Target, an ABM domain-containing protein from Nitrospirota (possibly one domain of it): MQKGAVRVVARVLAKQNKVEELHAILRGLFGPTRREAGCLSYELLRNEADPTDFTFIETWSSRAAMEAHLTRPHVRQAAMRLPELAAAPLDLRCYANAE

Starting design, a 78-residue minibinder: SEPEELLERLRELRKNGFTRFDFFQFMFSIPFLFGEKNEKVFEKIEKILEDQLNDDDEDGFISESTFRRVRNVIKDAR

A model of the two together, with the target as the first chain:
Amino acid sequence: MQKGAVRVVARVLAKQNKVEELHAILRGLFGPTRREAGCLSYELLRNEADPTDFTFIETWSSRAAMEAHLTRPHVRQAAMRLPELAAAPLDLRCYANAE
Amino acid sequence: SEPEELLERLRELRKNGFTRFDFFQFMFSIPFLFGEKNEKVFEKIEKILEDQLNDDDEDGFISESTFRRVRNVIKDAR
């Protein structure tokens, strides 16, 4: 991992009747996010045991890059759609390597 | 209530200081709390708290006057 790099795990739980619509909104984040300075990886996972659970796994080159990402219009626009689509607020956690 | 829980979280951030990460976790709960007012409340609180953030990855602190400004926005929106 690059010195100063940060890992982010962001979990979004869909409302039962909004799984596909939430998925589409989250997929819309890939292009804009992967073009941001400092985005090293940006992946979306779906829990095999719980299809409402969408989890982003992210790596940013620095905390500053990760924090800048959280200010982007595409992130804000998606966040404002979550009350209609998600069962709970975004669970966003930042991690350092613990090896 | 949900707005009261937001105020309690704000008190924790004031007591302990806050990172930009804490700031965004706090801000991203707002769209669940105020219905049609959500975007306006978000924008008001964002402006107030942005002044307390540091650009160099250092923790911010919430002054008493800043706490009162945010509390008033929350109370007025309830």

The site spans a helical stretch of the target from Arg63 to Pro83, a loop at Ala88 to Leu90 and a strand at Leu92 to Cys94. The binder meets it with its second and third helices. All structures and binding effects here are computed predictions, not measurements.

## Mutant 1: F28Y

The binder's Phe28, in the second helix, rests against target Leu70, Val75, Ala79 and Leu90. What happens to binding with F28Y?

Result: It likely stays put. Tyr28 keeps Ala79 and hydrogen-bonds to the Leu70 backbone, perhaps offsetting the nonpolar contacts it loses. Phe28 stays.

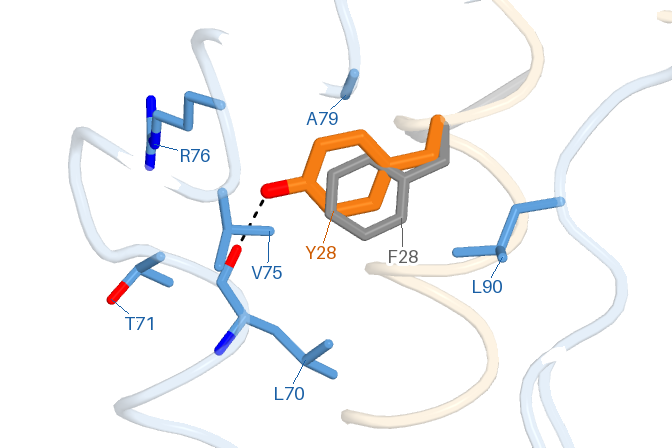
F28Y near target Leu70, Val75, Ala79 and Leu90, with the old side chain gray, the new one orange and target residues blue. Here and below, any dashes link polar atoms that lie close in one sampled model; the text counts only contacts that most of the models share.

## Mutant 2: E36K and F42L

Binder Glu36, in a loop, has no lasting target contact, while Phe42, in the third helix, lies against target Arg76 and Met80. Does this mutant bind less or more avidly than the working design?

Result: Less avidly, by prediction, and no reliable pose emerges. Leucine may cover less surface than the ring, but the charge reversal could also be responsible. Both changes are dropped.

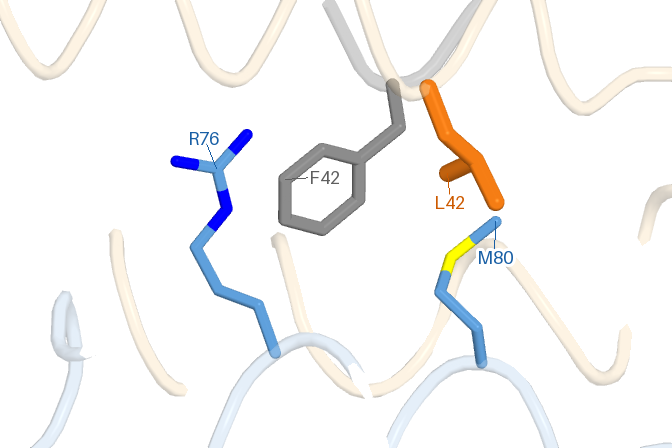
F42L beside target Arg76 and Met80.

## Mutant 3: F28M and F32I

Binder Phe28 covers the patch around target Leu70, and Phe32, a turn along, meets target Leu82, Pro83, Ala88 and Pro89. Does replacing both give a tighter hold?

Result: Seemingly not; the predicted grip loosens and the pose becomes uncertain. Both replacements are hydrophobic, so ring size or shape may matter at one position or both. The rings stay.

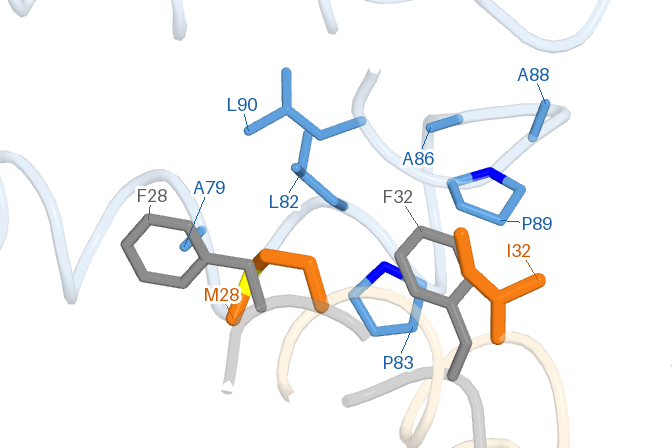
F28M and F32I near target Ala79, Leu82, Pro83, Pro89 and Leu90.

## Mutant 4: Q25R and L33V

In the second helix, binder Gln25 hydrogen-bonds to the backbone of target Leu92, and Leu33 makes no regular contact. How would you characterise the outcome?

Result: Improved predicted binding. Arg25 lays its long side chain against Leu92, Val33 stays off the target, and the binder's Glu43 loses its salt bridge to target Arg76. The new packing may help, but neither change is tested alone. Both enter the working design.

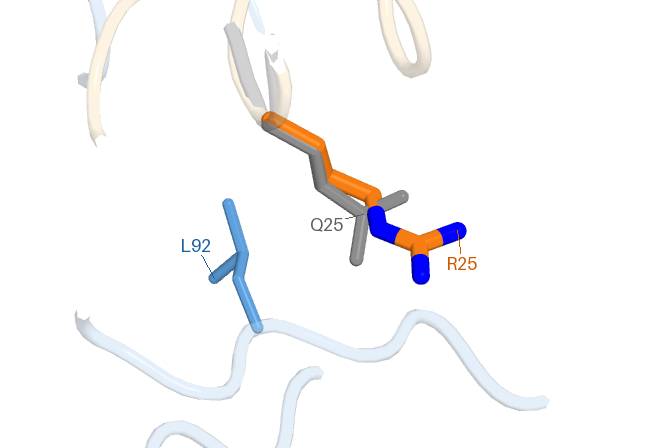
Q25R beside target Leu92.

## Mutant 5: P31F

Binder Pro31, in the second helix, sits against target Met80 and Pro83. What does P31F do to binding?

Result: It likely stays about level. Phe31 only grazes Ala79 and Pro83, while binder Leu49 replaces Phe24 against target Thr71. The larger side chain apparently finds no pocket to fill, and Pro31 is retained.

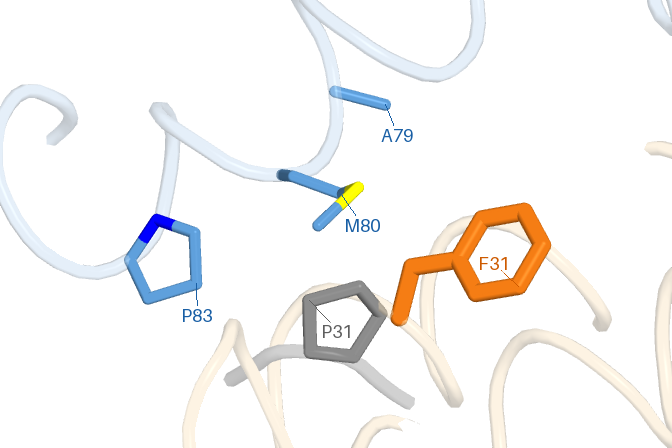
P31F near target Ala79, Met80 and Pro83.

## Mutant 6: R25M

Binder Arg25 leans on target Leu92. Is the R25M mutant a weaker or a stronger binder?

Result: About equal, in the model. Met25 also lies against Leu92, suggesting that this contact needs no positive charge. Arg25 stays.

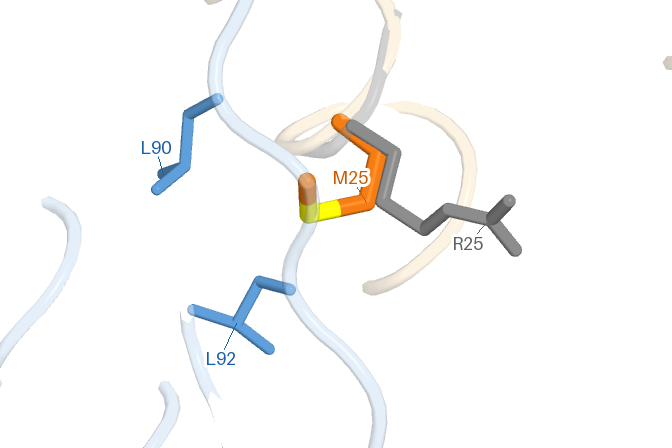
R25M near target Leu90 and Leu92.

## Mutant 7: F21W and E46D

Binder Phe21, in the second helix, contacts target Met66, Leu92, Arg93 and Cys94. Glu46, in the third, forms a salt bridge with target Arg76. Does this mutant hold on more tightly?

Result: Seemingly not; its modelled grip loosens. Trp21 adds Leu70 and Asp46 keeps the bridge, but Arg25 leaves Leu92. The bulkier ring may crowd its neighbour, though the two changes cannot be separated. Neither is kept.

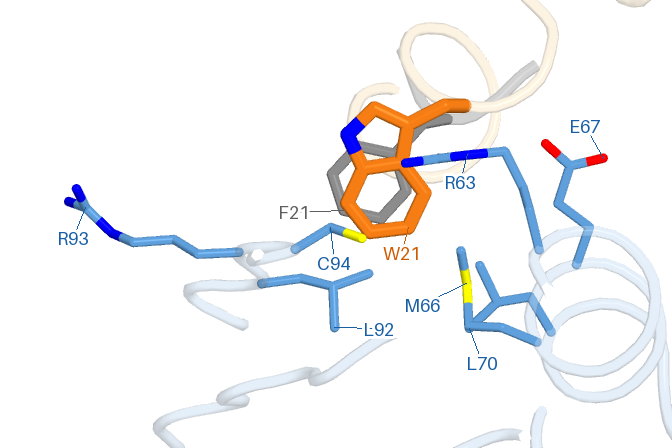
F21W among target Met66, Leu70, Leu92, Arg93 and Cys94.

## Mutant 8: F24V and R25K

Binder Phe24 spans target Glu67, Leu70 and Thr71, and the adjacent Arg25 touches target Leu92. What outcome would you expect?

Result: Impaired predicted binding. Val24 reaches only Leu70, Lys25 scarcely meets Leu92, and binder Phe28 loses Leu92 too. Both new side chains are smaller, which plausibly thins the packing. The pair is discarded.

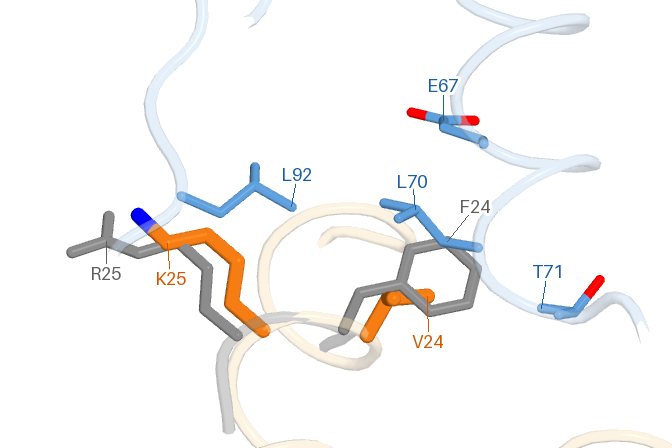
F24V and R25K near target Glu67, Leu70, Thr71 and Leu92.

## Mutant 9: P31V and F32K

Binder Pro31 contacts target Met80 and Pro83, while Phe32 covers target Leu82, Pro83, Ala86, Ala88 and Pro89. What happens to binding when both change?

Result: It likely falls sharply, and the model finds no dependable pose. A charged lysine is a poor chemical match for this nonpolar patch, although Val31 may contribute. Neither is adopted.

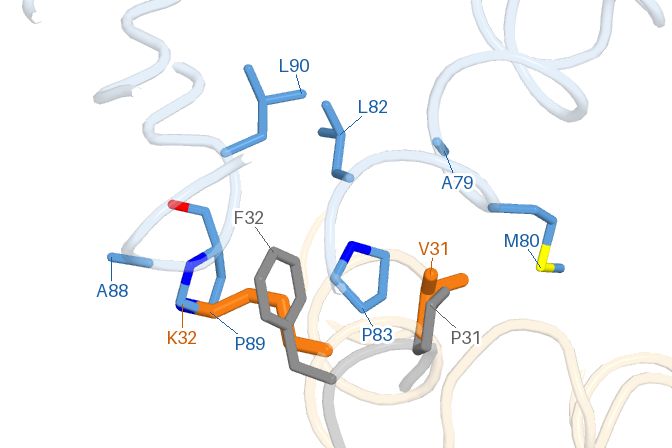
P31V and F32K laid onto the earlier design's pose, near target Met80, Leu82, Pro83 and Pro89.

## Mutant 10: F32Y

Binder Phe32 faces the nonpolar patch from target Leu82 to Pro89. Does F32Y bind less or more avidly?

Result: More avidly, by prediction. Tyr32 keeps Leu82, Pro83 and Pro89. Elsewhere, binder Pro31 gains target Ala79, Glu39 forms a salt bridge with target Arg76, and Glu43 settles against that arginine. The hydroxyl has no evident partner, so the benefit may come from a small adjustment across the interface. Tyr32 is carried forward.

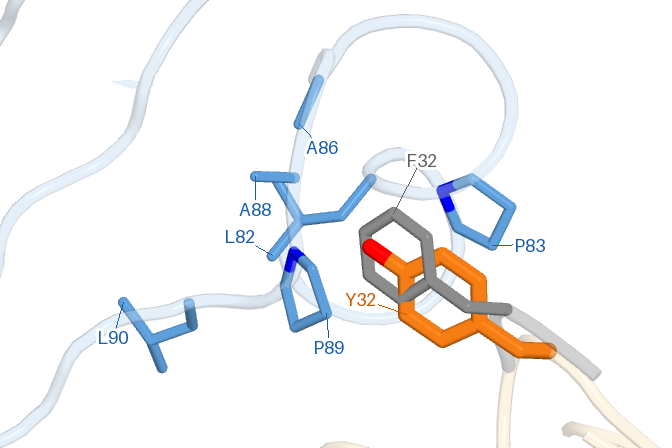
F32Y near target Leu82, Pro83, Ala88 and Pro89.

## Mutant 11: R20Y

Binder Arg20, in the second helix, lies against target Glu67 and forms a salt bridge with it. Does R20Y tighten the hold?

Result: Seemingly not; the predicted grip loosens greatly, with no trustworthy pose. Neutral tyrosine cannot replace the charge pairing, which probably helps position the helix. Arg20 stays.

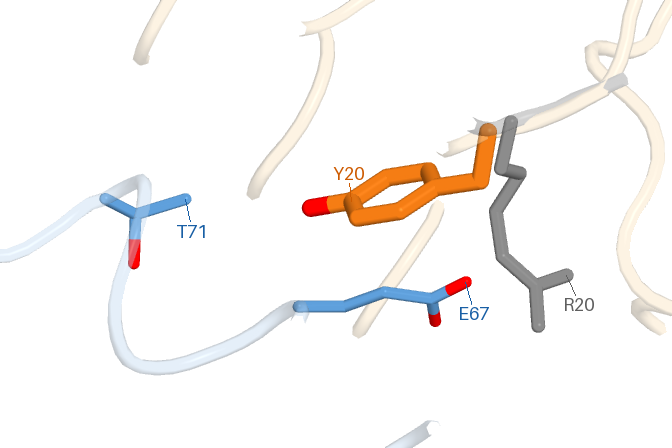
R20Y near target Glu67 and Thr71.

## Mutant 12: F28Y and E46D

Binder Phe28 now contacts target Leu70, Val75, Ala79, Leu90 and Leu92. Glu46 touches target Thr71 and pairs with Arg76. How would you describe the effect of changing both?

Result: Severely impaired predicted binding. Asp46 keeps the bridge, but Tyr28 retains only Ala79 and Leu90, without the hydrogen bond of mutant 1. Binder Pro31 also loses target Ala79 and Met80. F28Y was tolerated earlier, so its effect may depend on Asp46 or on the changes adopted since. Both are dropped.

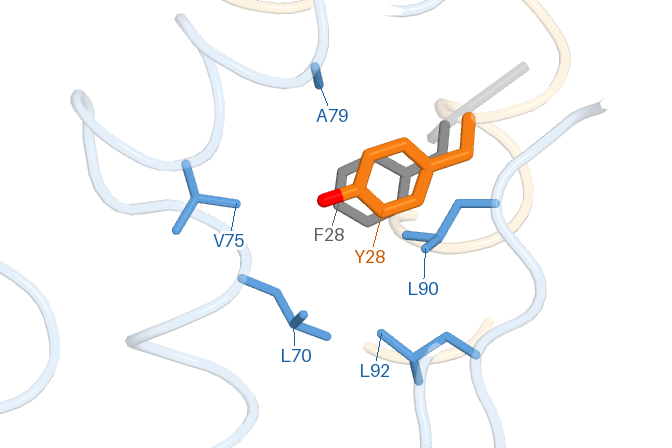
F28Y among target Leu70, Val75, Ala79, Leu90 and Leu92.

## Mutant 13: F28V

Binder Phe28 bridges the target's helical face and its Leu90 and Leu92. What becomes of binding with F28V?

Result: It likely goes down. Val28 merely brushes Pro89 and Leu90, and the binder shifts. Its Phe24 moves onto target Val75 and Leu90, and Arg20 loses the bridge to target Glu67. Valine seems too short to fill the space, and Phe28 remains.

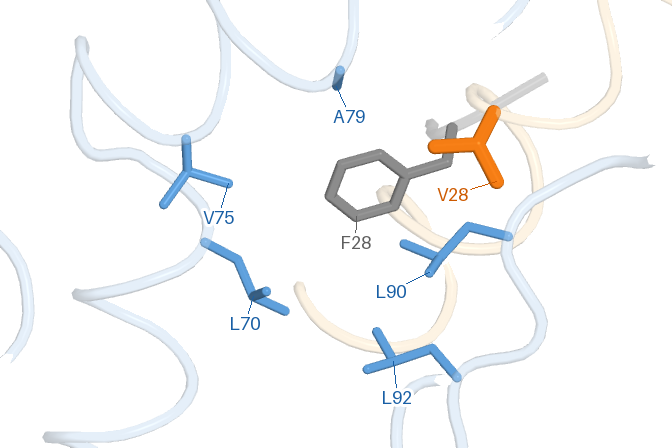
F28V near target Leu70, Val75, Ala79, Leu90 and Leu92.

## Mutant 14: R20Y and D57P

Binder Arg20 pairs with target Glu67, while Asp57, in a loop, has no stable target contact. Is this mutant less or more avid than the working design?

Result: Much less avid, in the model, and its placement is unresolved. R20Y alone does the same, so this says little about Pro57. Neither is kept.

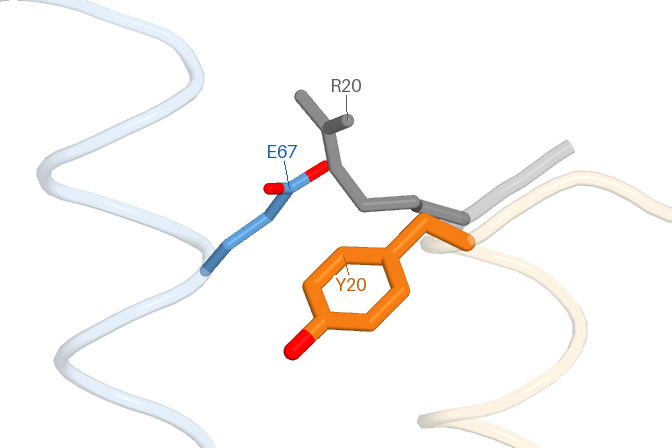
R20Y beside target Glu67.

## Mutant 15: E46D and D57P

Binder Glu46 meets target Thr71 and Arg76, and Asp57 is clear of the target. Does this pair grip more tightly?

Result: Seemingly yes, by prediction. Asp46 preserves both contacts, Pro57 skims target Ala64, and binder Leu53 gains target Ala64 and Ala68, although Glu39 loses its salt bridge. A shorter acid or a stiffer loop may bring the third helix closer. Neither change is isolated, and both join the working design.

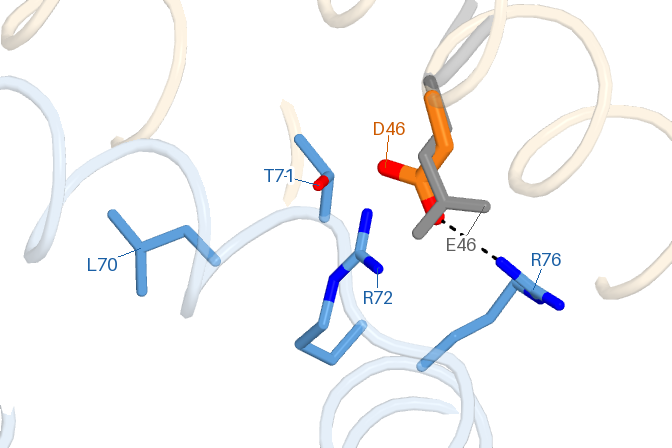
E46D near target Leu70, Thr71, Arg72 and Arg76.

## Mutant 16: N54K and I74L

Binder Asn54, in the third helix, and Ile74, in the fourth, have no persistent target contacts. How does this mutant fare?

Result: Greatly impaired predicted binding. Neither new residue engages the target, yet binder Glu39 and Glu43 lose target Arg76. An effect through the binder's fold is possible, but the contacts do not reveal the cause. Both are dropped.

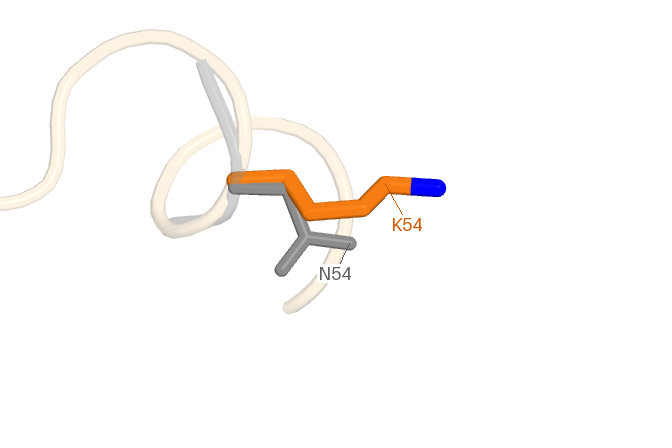
N54K, with the old binder laid onto the new pose and no target residue close enough to draw.

## Mutant 17: E43Q

Binder Glu43, in the third helix, rests on target Arg76 and forms a salt bridge with it. What happens to binding with E43Q?

Result: It likely drops steeply. Gln43 disengages, and the bridge from binder Arg20 to target Glu67 also goes. New hydrogen bonds from Arg25 and Tyr32 to the target backbone do not make up for it. The charge appears important in this design, even though mutants 1 and 4 lose the Glu43 bridge without an overall penalty. Glu43 stays.

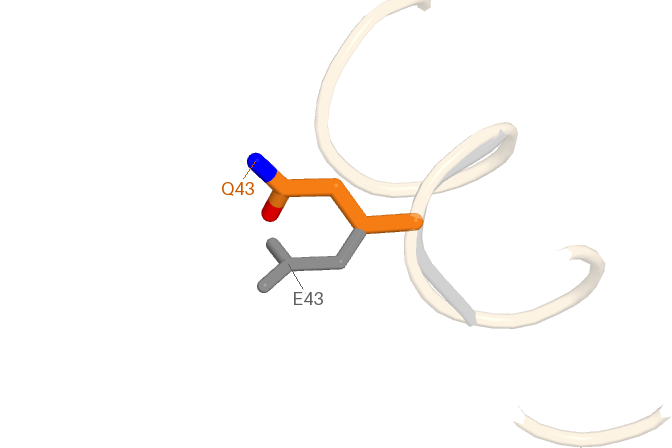
E43Q, with the old binder laid onto the new pose and no target residue near enough to show.

## Mutant 18: R20Y

In the working design, which now has Asp46 and Pro57, binder Arg20 still pairs with target Glu67. Does R20Y bind less or more avidly here?

Result: Far less avidly, by prediction, and again without a credible pose. The third helix's added contacts apparently cannot compensate for the arginine, which is retained.

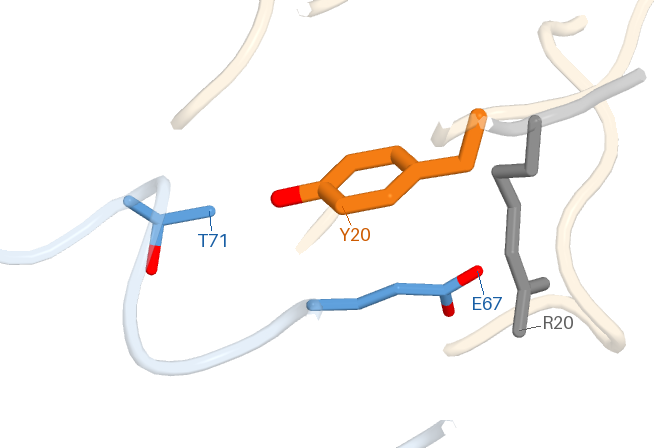
R20Y beside target Glu67 and Thr71.

## What the target wants

The best design is mutant 15, which carries Q25R, F32Y, L33V, E46D and D57P. It has a confidently modelled interface and is predicted to bind far better than the start.

Final sequence: SEPEELLERLRELRKNGFTRFDFFRFMFSIPYVFGEKNEKVFEKIDKILEDQLNDDPEDGFISESTFRRVRNVIKDAR

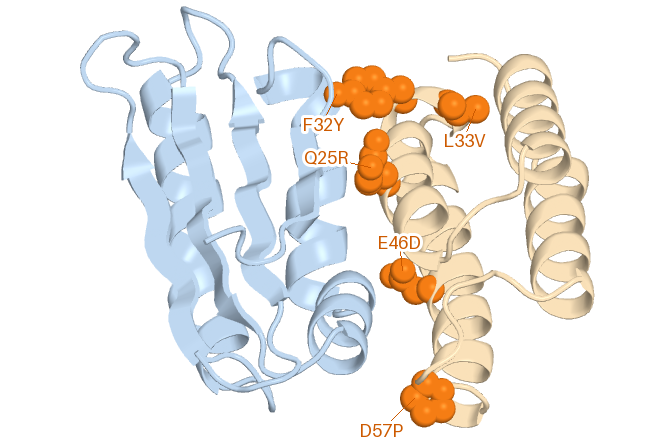
The final complex, with the target pale blue, the binder pale orange and the side chains that differ from the start as orange spheres.

The predictions favor a row of aromatic rings on the binder's second helix: Phe21 against the target's Met66 and strand, Phe24 over Leu70 and Thr71, Phe28 in the nonpolar patch around Val75, Ala79 and Leu90, and Tyr32 at Pro83. Position 25 suits arginine or methionine against target Leu92, and a ring at 31 adds nothing over proline.

They also favor complementary charges on either side of these rings. Binder Arg20 pairs with target Glu67, while Glu43 and Asp46 pair with target Arg76, which Phe42 also covers. Further along, binder Glu50 meets target Thr71 and Arg72, and Leu53 rests on Ala64 and Ala68.

The clearest things to avoid, by these predictions, are tyrosine at 20, glutamine at 43 and valine at 28. Paired changes also caution against non-aromatic residues at 24, 32 or 42, tryptophan at 21, and assuming that positions away from the interface are free to vary.